Side-chain changes in an antibody Fv against a DUF1330 domain-containing protein

The target was a DUF1330 domain-containing protein from Pseudomonadota, or possibly one domain of it: MVAYWIAALSADDMKPLEDYAKQARVAVDKYGGRSLSRLGRFKLLEGEFIGDKMAVIEFDSMEQAVACYNSPEYQKAKALRDGKTEGLFFVVEETD

The starting antibody Fv was: VH: EVQLVQSGAEVKKPGSSVKVSCKASGGTLSNYTVSWVRQAPGQGLEWMGGINNFNGATNYAQKFQGRVTITADESTSTAYMELSSLRSEDTAVYYCARPNTEDDPGRMDSWGQGTLVTVSS VL: NFMLTQPHSVSESPGKTVTISCTRSSGSFQLDFVYWYQQRPGSAPTTVIYRDDKRPSGVPDRFSGSIDSSSNSASLTISGLKTEDEADYYCQSYGGYLRGTVFGGGTKLTVL

This is the structural model for those sequences.
Amino acid sequence: MVAYWIAALSADDMKPLEDYAKQARVAVDKYGGRSLSRLGRFKLLEGEFIGDKMAVIEFDSMEQAVACYNSPEYQKAKALRDGKTEGLFFVVEETD
Amino acid sequence: EVQLVQSGAEVKKPGSSVKVSCKASGGTLSNYTVSWVRQAPGQGLEWMGGINNFNGATNYAQKFQGRVTITADESTSTAYMELSSLRSEDTAVYYCARPNTEDDPGRMDSWGQGTLVTVSS
Amino acid sequence: NFMLTQPHSVSESPGKTVTISCTRSSGSFQLDFVYWYQQRPGSAPTTVIYRDDKRPSGVPDRFSGSIDSSSNSASLTISGLKTEDEADYYCQSYGGYLRGTVFGGGTKLTVL
């Protein structure tokens, strides 16, 4: 089942997010992720939500998405944003 | 540092196919992206496609879609590029290339020596 | 997909500084790395800059890379130009799994 890697992040400075995104592409591509949105415009329609930039990446499975997140390549990229971003990062499986 | 050794030069007739091999020594192709890049006489570098050996996915430049097939054999550490329906403008040196690290698949550090393919009638 | 545009040729005197540009047609160098390769006649290319501005071991520090976000361009700068720097130079960018890799058309550097 296809799974969606979804991150909604905010930062005071966009530079760490851009550096992270460049490096993270390396891991995403290695694990077969297909980027549907990379720090694209985000509009909150209702409710309260942490984050103002969003990434949406499609993987062939939940397992591949999680493996990508836990990979050395991705964790190296994530370090570029450590302590510099806030938000939510999760994987959701496609349903019928 | 990995060394990429390619198969020898070939002379082909129009309409035929060529299959070029690229064998890794002193390293592996497993988990690496291998790219194929050609260069016609006096011309620039042209990316043809590549294979991600972590997940087996291939990607081909639109110009070569339908004519190029890229494969890899992990047990022999060898990648292959096959180009069909050859034409005279396919005369070029064909390179394989691999990054030096798994975490930079867009980088091309180790290059094969190149394989000259000449297409003439 | 996207294109990378380089000048066909540049020339400069030894000891001077040359800059080779690489302009990207769509997408952004802020979100995708650029790589630079040197190629001498009869040889395979070699990497002189990776990940925008980093040098492999053995590449002199007179080679540098940079990104200009306002023009969506990358630059290779060679200071203290030497006759051995005479070669063809290619920029390359990786647009991800779906878009693949693109090379610029190449720039012939002549050292006069």

The site centred on a target helix carrying Glu18, Lys22, Arg25, Val26, Asp29, Lys30 and Tyr31, with Arg34, Arg38, Glu73 and Lys76 nearby. Antibody residues are marked VH or VL, and numbering is sequential along each chain. All structures and effects on binding described here were predicted by computation, and none was measured in a laboratory. Each trial was made from and compared with the reference, the best design up to that point.

The first trial, VH G106Q in CDR-H3, was predicted to improve binding. Glycine had made no steady contact, whereas glutamine hydrogen-bonded to target Asp29. Elsewhere, VL Leu31 settled against target Glu18, and VH Asp103 lost its salt bridge to target Lys76. The new bond may have contributed, but simply replacing a flexible glycine could also have steadied the loop. This variant became the reference.

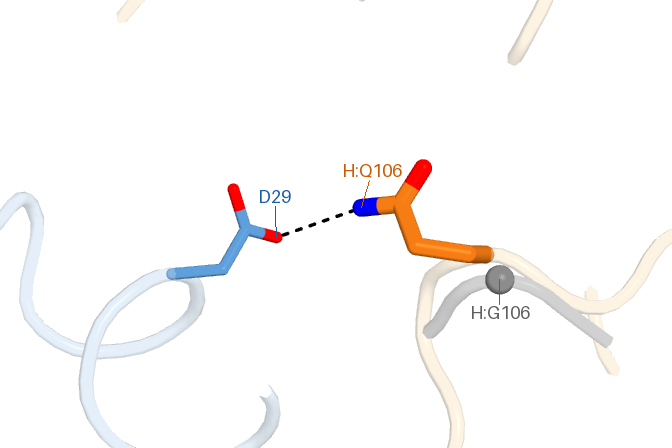
VH G106Q is shown with the old residue in gray, the new side chain in orange and target Asp29 in blue. Only one of the repeated predictions is pictured each time, with dashes for its possible hydrogen bonds; the text goes by what most predictions agree on, which may be fewer bonds.

With VL Y94N in CDR-L3, predicted binding was essentially unchanged. Tyrosine had rested against target Arg25 and Asp29 and hydrogen-bonded to the latter. The smaller asparagine bonded to Arg25 instead, while the backbone of VL Gly95 let go of that residue. One polar arrangement apparently substituted for another, and the reference kept its tyrosine.

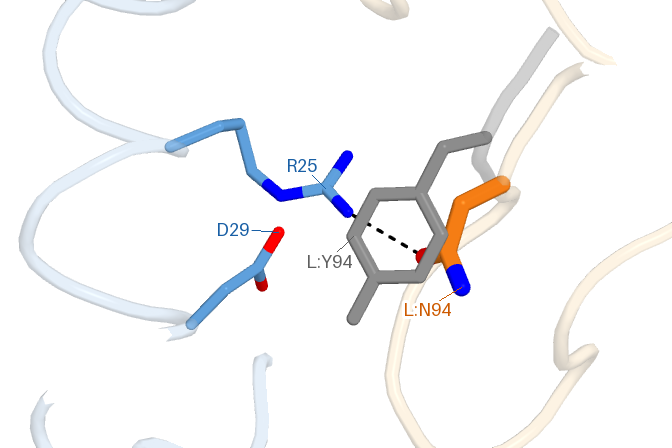
VL Y94N is shown with target Arg25 and Asp29.

VH D103Y in CDR-H3 was predicted to be very harmful. Aspartate had only brushed target Val26, Glu73 and Lys76. Tyrosine lay against Glu73, but hydrogen bonds disappeared between VH Gln106 and target Asp29 and between VL Gln30 and target Glu18. A bulky side chain here may have shifted the wider interface, and the lost negative charge may also have mattered. The change was dropped.

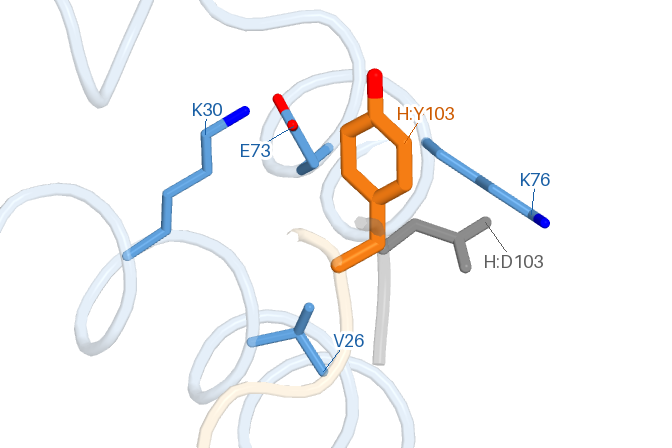
VH D103Y is shown with target Val26, Lys30, Glu73 and Lys76.

Predicted binding was sharply reduced by VL F29D in CDR-L1. Phenylalanine had hydrogen-bonded to target Lys22 through its backbone, and the variant could not be placed reliably on the target. That contact does not explain a need for the ring, which perhaps supported the shape of the loop. Phenylalanine stayed.

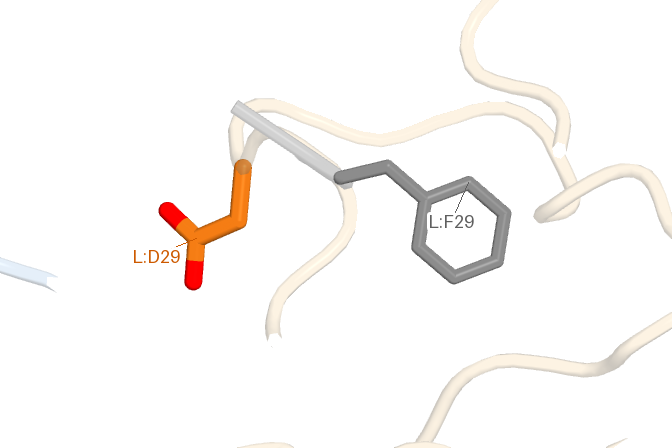
VL F29D is laid onto the reference pose, with no target residue close enough to be drawn.

In the same loop, VL D32K was predicted to impair binding severely. Aspartate had formed salt bridges with target Arg25 and Arg38, and the lysine variant gave no trustworthy model of the complex. Reversing the charge probably turned attraction to these arginines into repulsion. The reference retained aspartate.

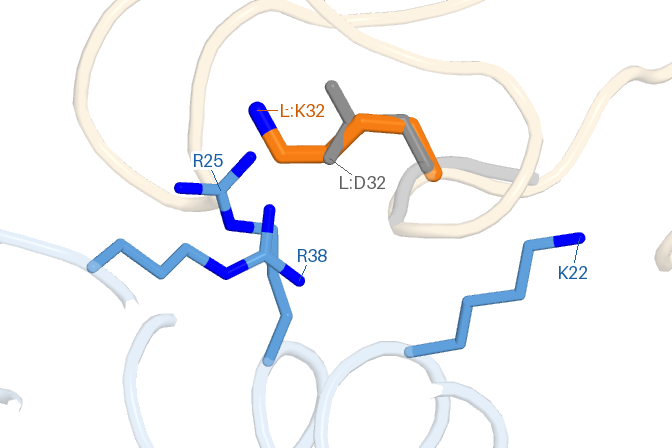
VL D32K is laid onto the reference pose beside target Lys22, Arg25 and Arg38.

The next trial paired VH N55F in CDR-H2 with VL Q30G in CDR-L1, and predicted binding was improved. VH Asn55 had grazed target Lys30, Tyr31 and Gly32, whereas phenylalanine lay across Tyr31, Gly32, Asp60 and Gln64. Glycine at VL position 30 gave up the glutamine's hydrogen bond and packing with target Glu18. New packing also appeared between VH Asp103 and target Glu73, VH Pro105 and target Lys30, and VL Phe33 and target Val26. Neither change could be credited alone, and both entered the reference.

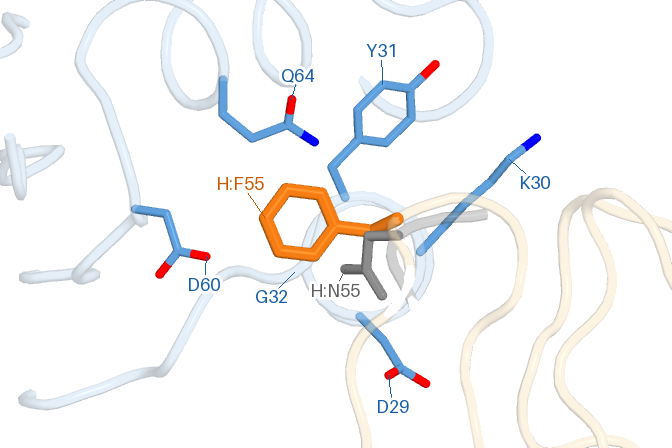
VH N55F is shown with target Asp29, Lys30, Tyr31, Gly32, Asp60 and Gln64.

VH F55A followed and was predicted to be helpful. Alanine kept the contact with target Tyr31 but no longer reached Gly32, Asp60 or Gln64. The contacts alone do not explain the gain. A methyl group may have supplied the useful nonpolar contact without pressing a large ring against polar neighbours. Alanine was carried forward.

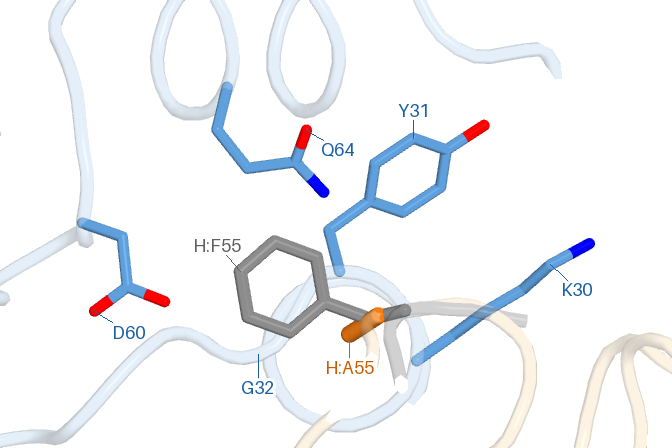
VH F55A is shown with target Lys30, Tyr31, Gly32, Asp60 and Gln64.

Nearby in CDR-H2, VH N52Y greatly reduced predicted binding. Asparagine had hydrogen-bonded to the backbone of target Asp29 and Lys30, while tyrosine merely leaned on those residues. VH Ala55, Asp103 and Asp104 also lost their packing against the target. A short amide seemed to suit the backbone near the end of this helix, where a ring probably held the VH loops away. Asparagine was retained.

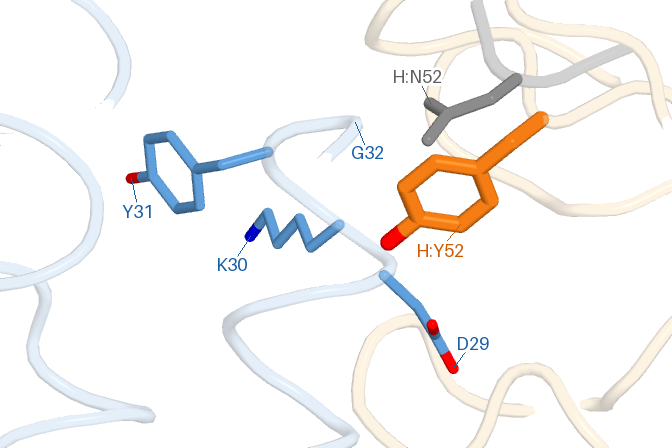
VH N52Y is shown with target Asp29, Lys30, Tyr31 and Gly32.

VH Q106S was predicted to be harmless. Serine scarcely reached target Asp29, to which glutamine had hydrogen-bonded. The bond therefore looked dispensable, and the earlier gain at this position may have owed more to replacing glycine. With no clear advantage for serine, glutamine remained.

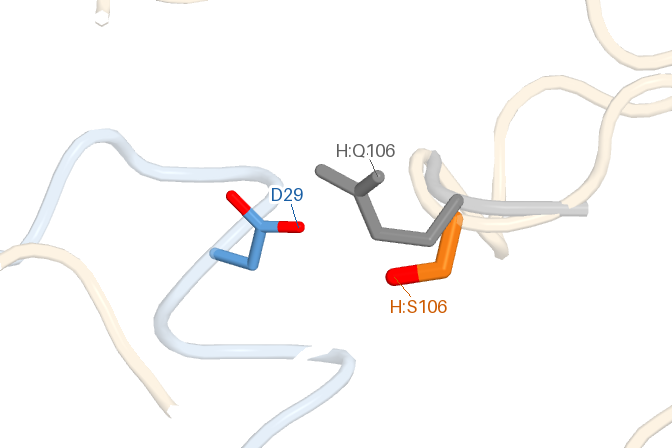
VH Q106S is shown with target Asp29.

With VH D103R, predicted binding was much reduced. Aspartate had sat against target Glu73, and no dependable placement emerged for the arginine variant. Although arginine might seem a natural partner for glutamate, target Lys30 and Lys76 were also close. Together with the tyrosine trial, this suggested a preference for a small or acidic side chain. Aspartate stayed.

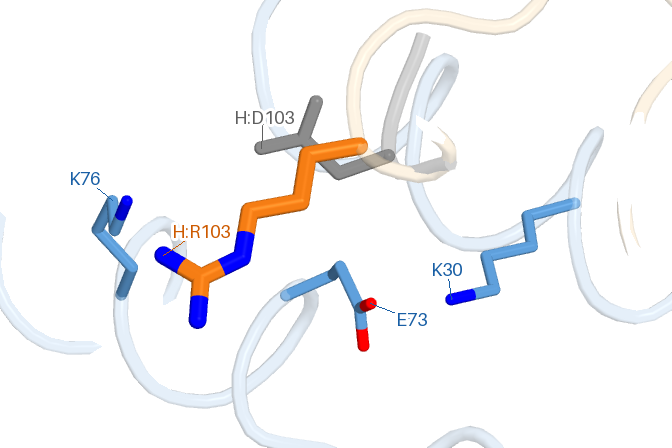
VH D103R is laid onto the reference pose beside target Lys30, Glu73 and Lys76.

The CDR-L3 change VL Y97R was predicted to be harmful. Tyrosine had lain against target Arg34. Arginine kept that contact but brought positive charges together, so repulsion was the likely cost. An aromatic ring can lie along an arginine without that penalty, and the reference kept tyrosine.

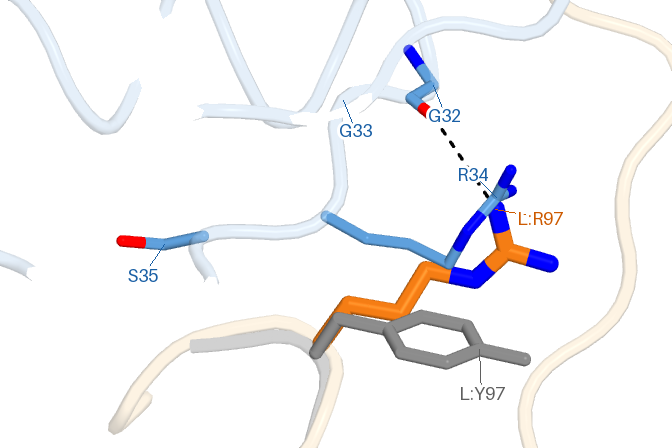
VL Y97R is shown with target Gly32, Gly33, Arg34 and Ser35.

In CDR-H2, VH F54W was predicted to impair binding greatly. Both rings packed against target Lys30 and Tyr31, although with tryptophan VH Asp104 lost contact with target Val26. So small a difference hardly explains the size of the effect. The larger ring may have fitted poorly in a space suited to phenylalanine, and it was not kept.

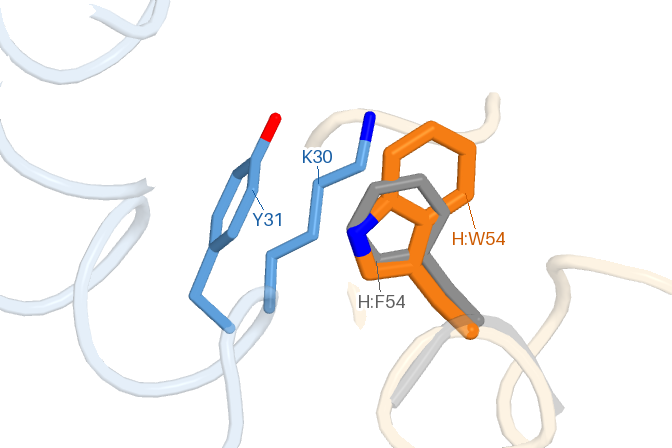
VH F54W is shown with target Lys30 and Tyr31.

VL R51F in CDR-L2 left predicted binding about the same. Arginine had made only glancing contact with target Gln23, while phenylalanine rested on Val26. The backbone of VH Glu102 also gained a hydrogen bond to target Lys30. These additions brought no clear benefit, suggesting a tolerant position, and the reference stood.

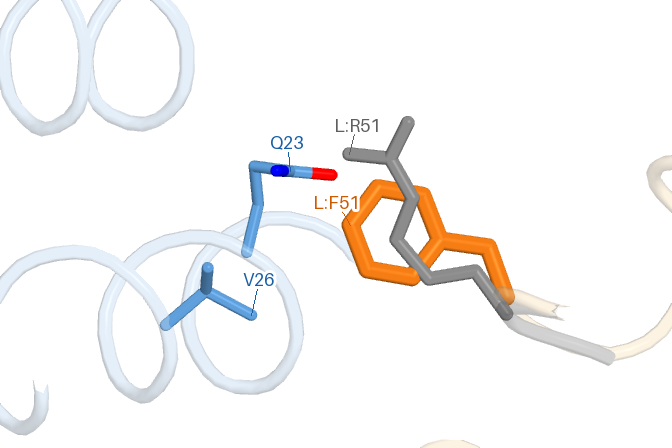
VL R51F is shown with target Gln23 and Val26.

Made together, VH Q106R and VL G95D were predicted to impair binding. Arginine replaced the glutamine's hydrogen bond to target Asp29 with a salt bridge, while aspartate lost the glycine's backbone bond to target Arg25. Contacts shifted along CDR-L3: VL Gly96 and Leu98 engaged target Arg25, VL Tyr94 lost its bond to target Asp29, and VL Tyr97 left target Arg34 for a backbone bond with Ser35. Either change could have been responsible, and neither was adopted.

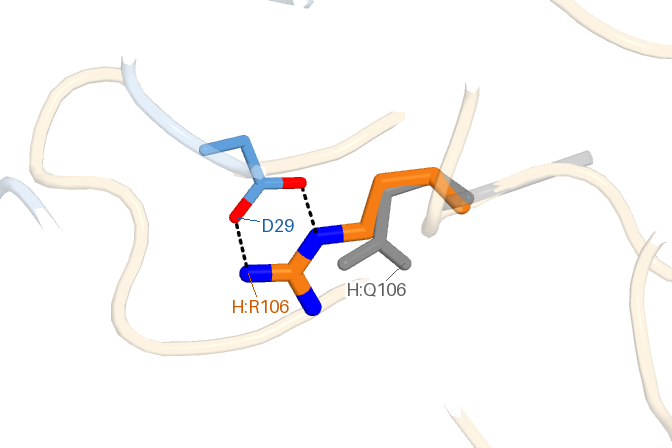
VH Q106R is shown with target Asp29.

Predicted binding was reduced by VL F33D in CDR-L1. Phenylalanine had covered target Lys22, Gln23 and Val26, whereas aspartate formed a salt bridge with Lys22. VH Asp104 also came away from target Val26, and neighbouring hydrogen bonds rearranged. The charge pair apparently did not make up for the lost packing along the helix, so phenylalanine remained.

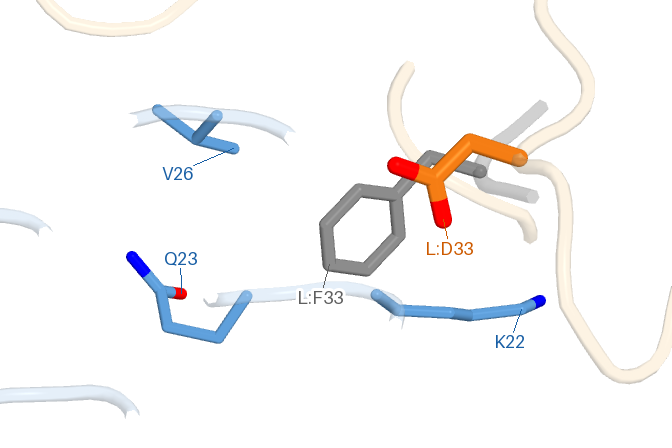
VL F33D is shown with target Lys22, Gln23 and Val26.

The best design overall carried VH N55A, VH G106Q and VL Q30G, and its predicted binding was greatly improved over the start, with a confidently modelled interface: VH: EVQLVQSGAEVKKPGSSVKVSCKASGGTLSNYTVSWVRQAPGQGLEWMGGINNFAGATNYAQKFQGRVTITADESTSTAYMELSSLRSEDTAVYYCARPNTEDDPQRMDSWGQGTLVTVSS VL: NFMLTQPHSVSESPGKTVTISCTRSSGSFGLDFVYWYQQRPGSAPTTVIYRDDKRPSGVPDRFSGSIDSSSNSASLTISGLKTEDEADYYCQSYGGYLRGTVFGGGTKLTVL

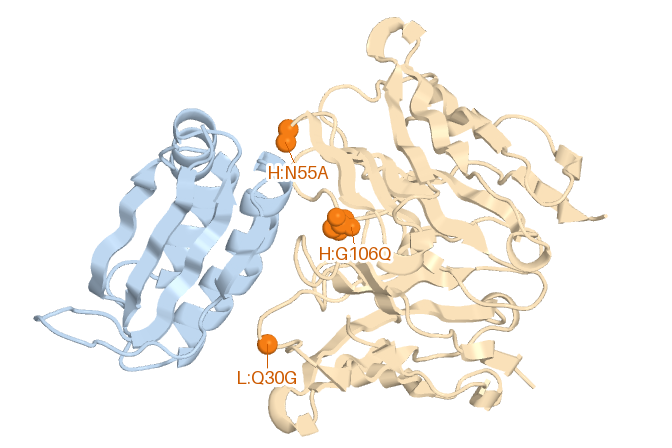
The final complex is shown with the target in pale blue, the antibody in pale orange and the side chains that differ from the start as orange spheres.

Against this target, the predictions favored an acidic side chain at VL position 32, facing target Arg25 and Arg38, and a short hydrogen-bonding one at VH position 52, facing the backbone of target Asp29 and Lys30. Aromatic packing came from VH Phe54 on target Lys30 and Tyr31, VL Phe33 along the helix, and VL Tyr97 on target Arg34. The predictions also favored keeping VL Phe29 and VH Asp103, with glutamine or serine at VH position 106 and a small alanine at VH position 55, tested only alongside VL Gly30. VL positions 51 and 94 tolerated the replacements tried. The changes to avoid were positive charge beside the target's arginines and lysines, extra bulk at VH positions 52, 54 and 103, and aspartate in place of the CDR-L1 phenylalanines.